The target was a thioesterase-like superfamily protein from Brucella.

Target sequence: MGHVNNAVYLRWVQEAVISYWQAKSSIENQAQLLWVALKHEISYHAPLFLNDSVEALVTATGMKGSRAFFTTTIKRSDDVATEVNSSWCCVDAETRRPRRIDENIARIFLPG

Starting nanobody, numbered sequentially along its chain: EVQLVESGGGLVQPGGSLRLSCAASDYSPSIYLNGWYRQAPGKGREFVAAIKVDGDTAYADSVKGRFTISRDNSKNTVYLQMNSLRAEDTAVYYCAAQEFKYTIIMYWGQGTQVTVSS

A model of the two together, with the target as the first chain:
Amino acid sequence: MGHVNNAVYLRWVQEAVISYWQAKSSIENQAQLLWVALKHEISYHAPLFLNDSVEALVTATGMKGSRAFFTTTIKRSDDVATEVNSSWCCVDAETRRPRRIDENIARIFLPG
Amino acid sequence: EVQLVESGGGLVQPGGSLRLSCAASDYSPSIYLNGWYRQAPGKGREFVAAIKVDGDTAYADSVKGRFTISRDNSKNTVYLQMNSLRAEDTAVYYCAAQEFKYTIIMYWGQGTQVTVSS
């Protein structure tokens, strides 16, 4: 009964990716661009319980056109419990239409 | 549900000043960012200024040094002080708020007209 249900994992992933965006992007970018999740592929390697102390690490793995790809690793201590591969669409905050991810923005997440 | 109402628009001469207000009907602790945007006739809506919950601000290059965004948390109101107004500032001004729970929800006001004309 202490298992984390699947809906909580999705919420964690979306919070982690959006928080990553908010931490790395400028206020101007946050005011003009939004992100819409398109797909999450979740691999459950070990069960997590509600009392577990967990950590989420987000890594950008690619960006092309209006799409961005992230891997979110949910760890208990140093052990990977869950891995999520996600695709997201960058949209204009006003029009909600897809918007190309400029190199300036890609560089925030895919550093050299 | 957050509702935003702008006020303070009007007609002003070049070089004049206006102060726009954006009152929120309900407080949400999940509001992360407030902003002002504007739309001139026949053009897309463009960013003007934003303020984060921590007080950090950003401005479009075209308004830096002339416009100031601020927030009064006791009144749930965001302000845009517009100084040294120019004809190019003529637009409908919209306030917006971003609420973050597990996704970002964007709320828009209905807009207030600012006209800068001789």

All structures and binding outcomes described here were predicted by computation, and none was measured.

The first round gave the binder glycine in place of Ala58 in CDR2 and valine in place of Ile104 in CDR3. Ala58 had rested against target Ile27, and Ile104 against target Ile18 and Leu34. The variant was superior by the score and became the template, the design on which further changes were made. Gly58 only grazed target Ile27 and Glu28, and Val104 kept the Leu34 contact, while the backbone of binder Tyr59 gained a hydrogen bond to Glu28. Removing a methyl group may have let CDR2 settle closer to that helix, though neither change was tested alone.

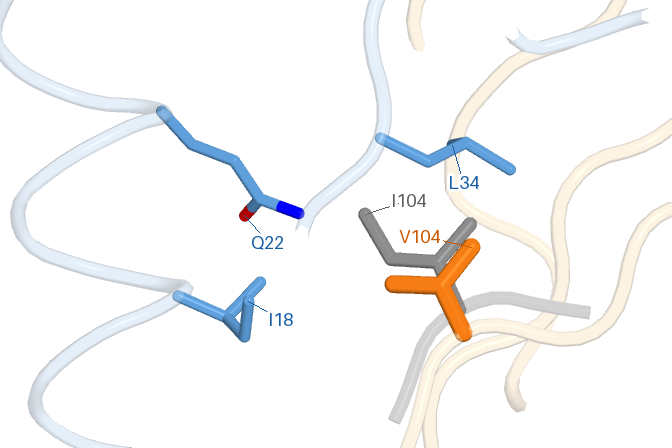
Valine in place of binder Ile104 beside target Ile18, Gln22 and Leu34, with the old side chain gray, the new one orange and target residues blue. Only one of the repeated predictions is pictured each time, with dashes for its possible hydrogen bonds; the discussion ignores those that don't recur across predictions.

Round two put valine in place of Leu33 in CDR1, with proline in place of Ala50, aspartate in place of Gly58 and asparagine in place of Tyr59 in CDR2. Leu33 had lain against target Gln30 and Ala31, Ala50 and Gly58 had skimmed the same helix, and Tyr59 had bonded to target Glu28. The set was predicted to be very damaging. No reliable binding arrangement emerged, so contacts could not explain this. Proline may have distorted its strand, or aspartate may have repelled Glu28.

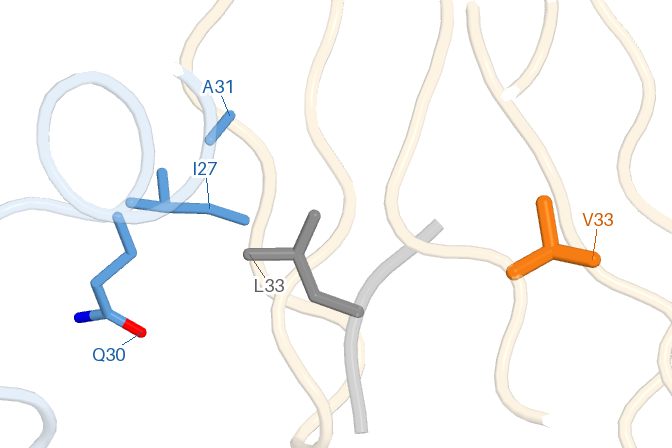
Valine in place of binder Leu33, overlaid on the earlier pose, with target Ile27, Gln30 and Ala31.

Round three introduced glutamine in place of Tyr32, glycine in place of Thr57, and tryptophan in place of both Gln98 and Tyr102. Tyr32 had touched and hydrogen-bonded to target Gln22, and Thr57 had grazed target Ile27. In CDR3, Gln98 had bonded to the backbone of target Gln30, while Tyr102 had leaned on target Arg11 and bonded through its own backbone to target Gln14. The modelled interaction got stronger, and this design became the template.

Binder Gln32 kept the hydrogen bond to Gln22, and Trp102 preserved the tyrosine's contacts. Trp98 lay against target Ala31 and bonded to its backbone. Elsewhere, binder Tyr37 reached target Glu94, and Val104 took over from Phe100 against target Ile18. The broad indole at 98 plausibly filled more space while still offering a hydrogen-bond donor, but its share of the gain was not isolated.

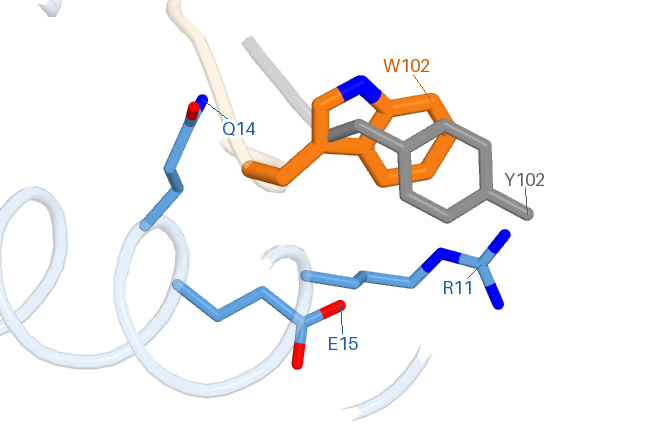
Tryptophan in place of binder Tyr102, with target Arg11, Gln14 and Glu15.

Round four tried arginine in place of Gly58, which had skimmed target Ile27 and Glu28, and proline in place of Trp102, which had engaged target Arg11 and Gln14. The result was far inferior by the score and could not be placed dependably on the target. Proline lacks both an aromatic surface and a backbone NH, so it may have undone the contacts at 102, although crowding by arginine was also possible.

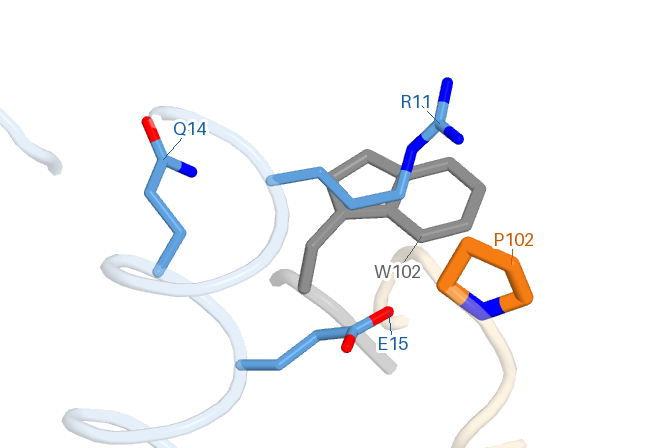
Proline in place of binder Trp102, overlaid on the earlier pose, with target Arg11, Gln14 and Glu15.

Round five combined isoleucine in place of both Tyr59 and Trp98, leucine in place of Phe100 and serine in place of Trp102. On the target, Tyr59 had contacted Glu28, Trp98 had met Ala31, Phe100 had met Gln22, and Trp102 had engaged Arg11 and Gln14. These changes were predicted to be very harmful. The geometry of the complex was uncertain, but stripping so much aromatic surface from CDR3 probably left it a poorer fit to the target's helices.

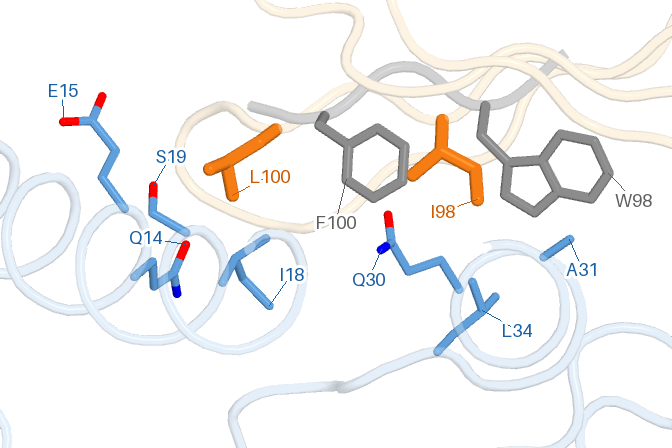
Isoleucine in place of binder Trp98 and leucine in place of Phe100, with target Gln14, Glu15, Ile18, Ser19, Gln30, Ala31 and Leu34.

Round six placed isoleucine in place of Phe100, which had touched target Gln22, and leucine in place of Val104, which had sat against target Ile18 and Leu34. The modelled interaction got much weaker, with no trustworthy pose. Since both replacements were hydrophobic, shape seemed to matter at one or both sites, as a branched chain cannot copy a flat ring and leucine branches farther out than valine.

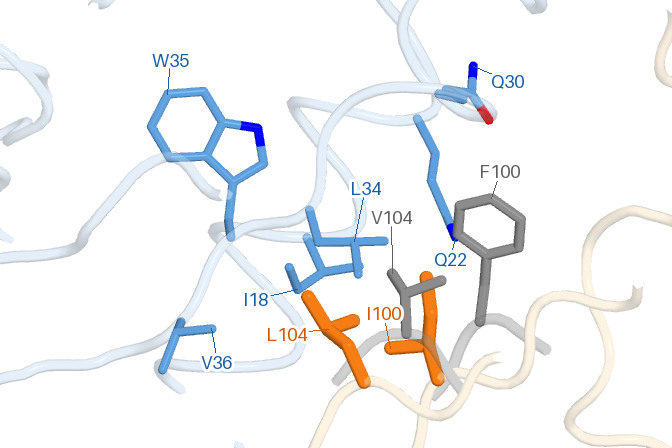
Leucine in place of binder Val104 and isoleucine in place of Phe100, with target Ile18, Gln22, Gln30, Leu34, Trp35 and Val36.

Round seven used arginine in place of Gly57 and serine in place of Gly58. Both glycines had brushed target Ile27, and Gly58 also Glu28. The pair was predicted to be highly damaging. Arg57 made little contact, whereas Ser58 met Ile27 and hydrogen-bonded to Glu28, and binder Trp102 reached target Glu15. However, Glu28 lost its packing with framework Phe47 and its bond to the Tyr59 backbone. The added side chains may have shifted the binder off its preferred seat.

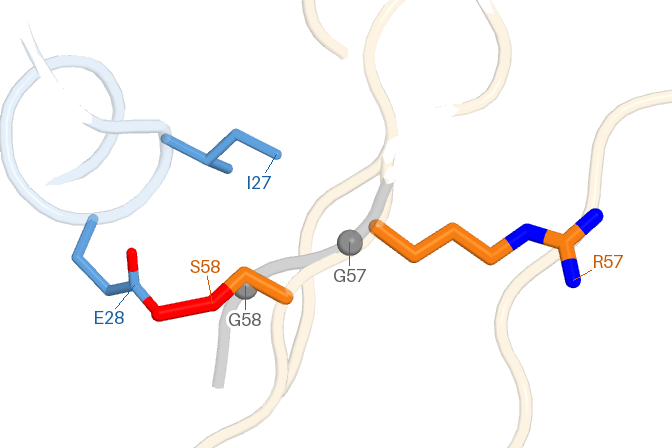
Serine in place of binder Gly58 and arginine in place of Gly57, with target Ile27 and Glu28.

In round eight, the binder received arginine in place of both Gln32 and Gly58. The former had bonded to target Gln22, and the latter had lain lightly by target Ile27 and Glu28. This design was far inferior by the score. Arg58 touched Ile27 and formed a salt bridge with Glu28, while Arg32 met Gln22 without the hydrogen bond. Binder Leu33 and Phe100 gained packing, but the Tyr59 bond disappeared, Tyr37 left target Glu94 and Phe47 left target Gln32. An exposed salt bridge often yields little energy, and this one apparently could not offset the losses.

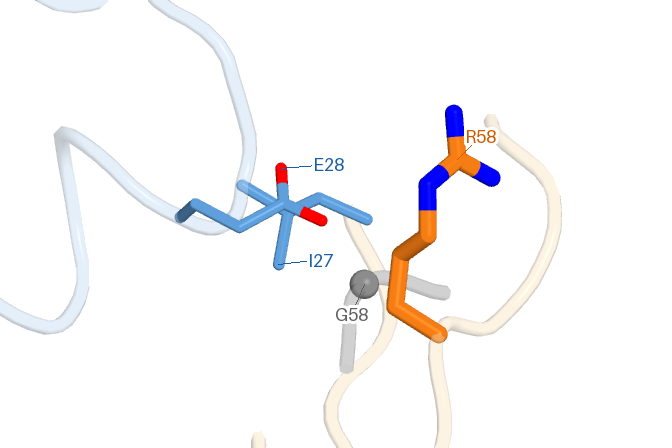
Arginine in place of binder Gly58, with target Ile27 and Glu28.

Round nine brought tyrosine in place of Gly58, beside target Ile27 and Glu28, and phenylalanine in place of Tyr59, whose backbone had bonded to Glu28. The modelled interaction became much weaker. Tyr58 contacted both target residues and hydrogen-bonded to Glu28, and binder Phe100 gained target Ile18 and Gln30. Yet Phe59 had no lasting contact, and binder Phe47 lost Glu28. Because phenylalanine has the same backbone as tyrosine, bulk at 58 was the likelier cause, though this remained unproven.

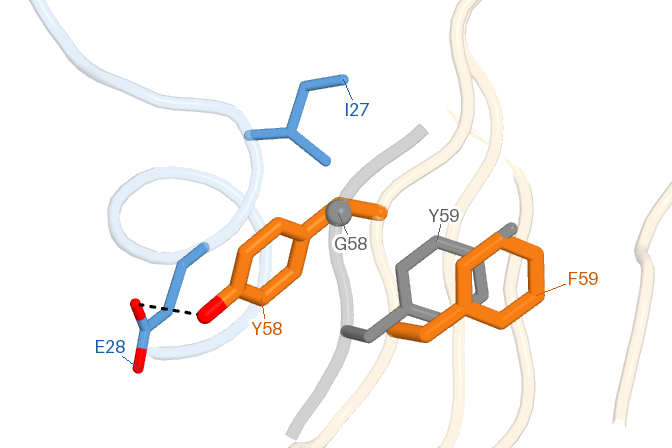
Tyrosine in place of binder Gly58 and phenylalanine in place of Tyr59, with target Ile27 and Glu28.

Round ten put tryptophan in place of Lys52, leucine in place of Asp56, phenylalanine in place of Gly57 and isoleucine in place of Met106. Lys52 had rested on target Ile27, which Asp56 and Gly57 had only brushed, and Met106 had touched target Ala93. The combination was predicted to be severely harmful and gave no credible complex to inspect. The space around Ile27 may not have accommodated so much hydrophobic bulk.

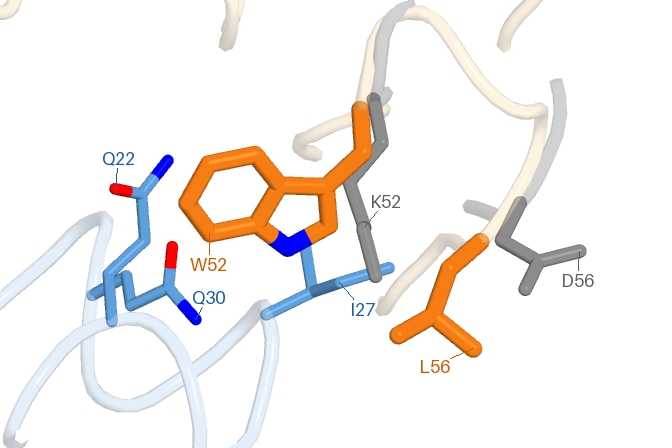
Tryptophan in place of binder Lys52 and leucine in place of Asp56, overlaid on the earlier pose, with target Gln22, Ile27 and Gln30.

Round eleven tested serine in place of Ala50, leucine in place of Tyr59, threonine in place of Lys101 and glycine in place of Val104. Ala50 had grazed target Ile27 and Ala31, and Lys101 target Glu15 and Ile18. Tyr59 had bonded to target Glu28, and Val104 had covered target Ile18 and Leu34. By the score, the variant was greatly inferior, and its placement was unresolved. Glycine at 104 might have uncovered that hydrophobic patch and loosened CDR3.

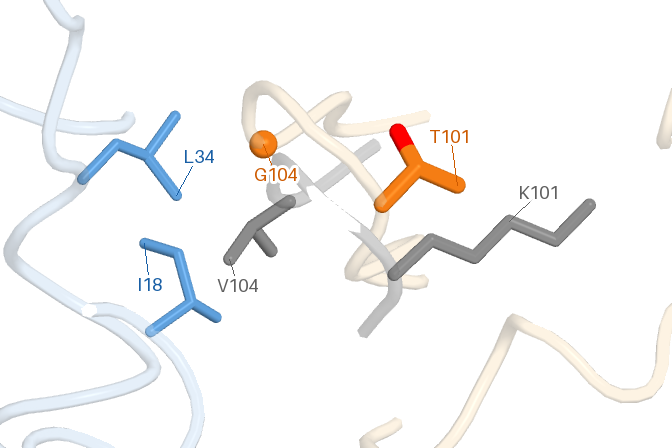
Glycine in place of binder Val104 and threonine in place of Lys101, with target Ile18 and Leu34.

Round twelve set glutamine in place of binder Leu33, which had pressed on target Gln30 and Ala31, and threonine in place of Val104, the partner of target Ile18 and Leu34. The pair was predicted to be very damaging. Gln33 only skimmed the helix and Thr104 retained just Leu34, although binder Lys52 gained a hydrogen bond to Gln30. Polar groups probably suited these packing sites poorly, since they are costly to remove from water.

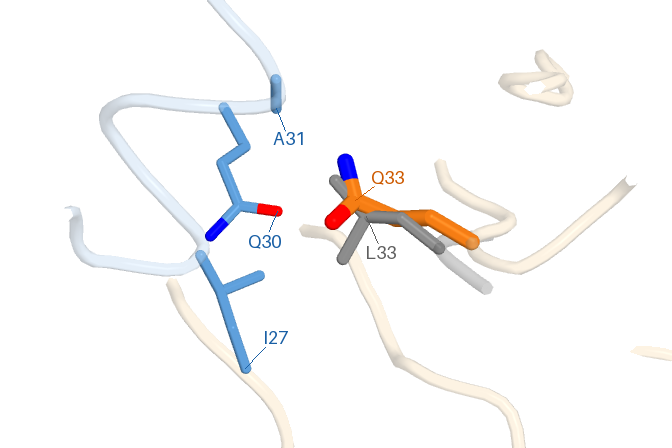
Glutamine in place of binder Leu33, with target Ile27, Gln30 and Ala31.

Round thirteen tried alanine in place of both Asp56 and Gly58. Each had lightly touched target Ile27, and Gly58 also Glu28. The changes were predicted to be tolerated, leaving the outcome about level, and the template was kept. Ala56 stayed peripheral, Ala58 met Ile27 and Glu28, and binder Phe100 gained target Ile18 and Gln30. The Tyr59 backbone bond was lost here too, which suggested that its loss alone had not caused the earlier large declines.

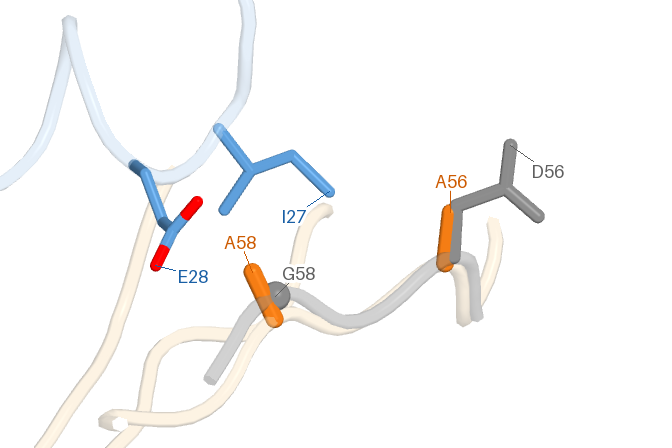
Alanine in place of binder Gly58 and Asp56, with target Ile27 and Glu28.

Round fourteen gave the binder isoleucine in place of Leu33, serine in place of Gly57, glutamate in place of Tyr59 and arginine in place of Val104. The first three had lain along the target helix from Ile27 to Ala31, and Val104 against target Ile18 and Leu34. The modelled interaction weakened sharply, leaving no dependable contacts to read. A charge on the hydrophobic patch and an acid near target Glu28 were both plausible liabilities.

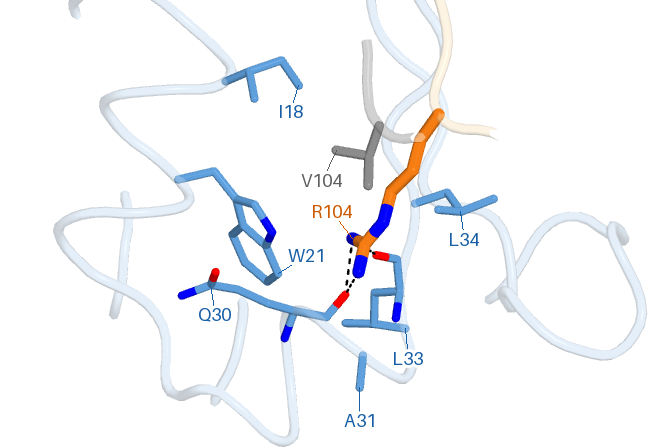
Arginine in place of binder Val104, with target Ile18, Trp21, Gln30, Ala31, Leu33 and Leu34.

Round fifteen used proline in place of binder Leu33, serine in place of Gly58, alanine in place of Tyr59 and arginine in place of Lys101. Leu33 had met target Gln30 and Ala31, Gly58 and Tyr59 had faced target Glu28, and Lys101 had brushed target Glu15 and Ile18. The set was predicted to be highly harmful. With no convincing pose the cause stayed open, though proline could have disturbed the backbone while removing leucine's packing.

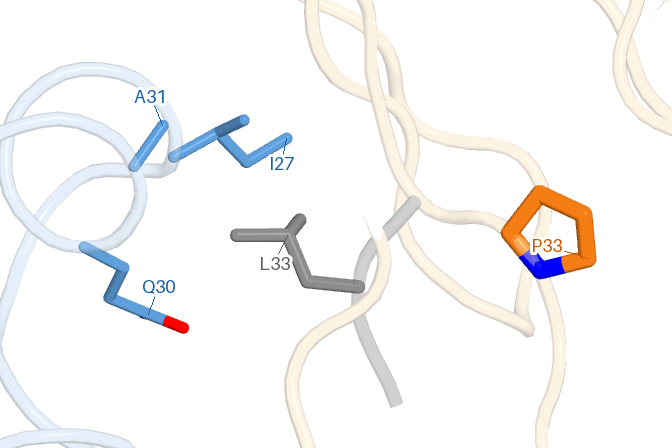
Proline in place of binder Leu33, overlaid on the earlier pose, with target Ile27, Gln30 and Ala31.

Round sixteen, still on the template from round three, put isoleucine in place of Val104 and threonine in place of Ile105. Val104 had touched target Ile18 and Leu34, while Ile105 had made no consistent contact. The pair was predicted to be advantageous and was carried forward. Ile104, the starting residue restored, lay against Ile18, as binder Phe100 now did too, and Thr105 remained without a steady partner. Better coverage of Ile18 or a more polar surface at 105 may have helped, but the contacts did not settle which.

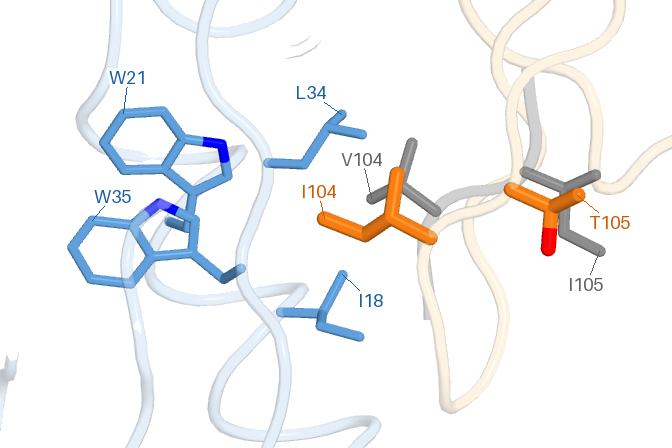
Isoleucine in place of binder Val104 and threonine in place of Ile105, with target Ile18, Trp21, Leu34 and Trp35.

That design was the best overall, far superior to the start by the score and with a confidently predicted interface. It carried Gly58 from round one, Gln32, Gly57, Trp98 and Trp102 from round three, and Thr105 from round sixteen.

Final sequence: EVQLVESGGGLVQPGGSLRLSCAASDYSPSIQLNGWYRQAPGKGREFVAAIKVDGDGGYADSVKGRFTISRDNSKNTVYLQMNSLRAEDTAVYYCAAWEFKWTITMYWGQGTQVTVSS

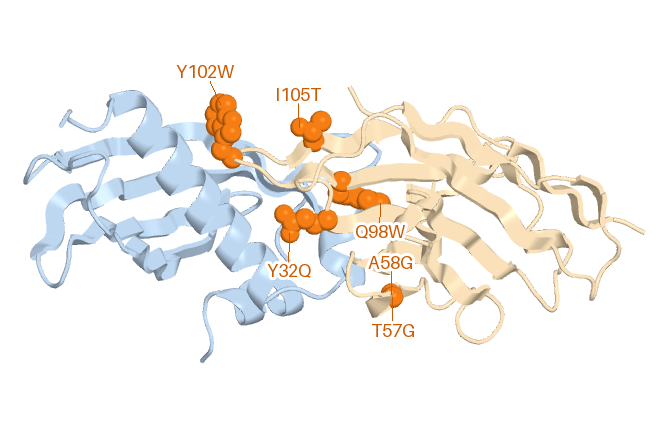
The whole final complex, with the target pale blue, the binder pale orange and side chains that differ from the start as orange spheres.

The predictions favored an aromatic CDR3 spread across the target's helices. In the final model, Trp98 lay on target Ala31 and bonded to the Gln30 backbone, Phe100 covered target Ile18 and Gln22, and Trp102 engaged target Arg11 and Gln14. They also favored isoleucine or valine at 104 against target Ile18, leucine at 33 against target Gln30 and Ala31, and a hydrogen-bonding residue such as glutamine at 32 facing target Gln22. Binder Lys52 and Asp56 bordered target Ile27, and Met106 met target Leu34 and Ala93. Framework Tyr37 and Arg45 contacted target Glu94, and Phe47 the helix around target Ala31, but these were never varied.

Near target Ile27 and Glu28, the predictions favored small residues, with glycine at 57 and glycine or perhaps alanine at 58. Every design with something larger at 58 fared far worse, even when it added a hydrogen bond or salt bridge. The predictions also went against designs with interface prolines, polar residues at 33 or 104, or fewer CDR3 aromatics. Because every round combined changes, each preference remained an inference about its position.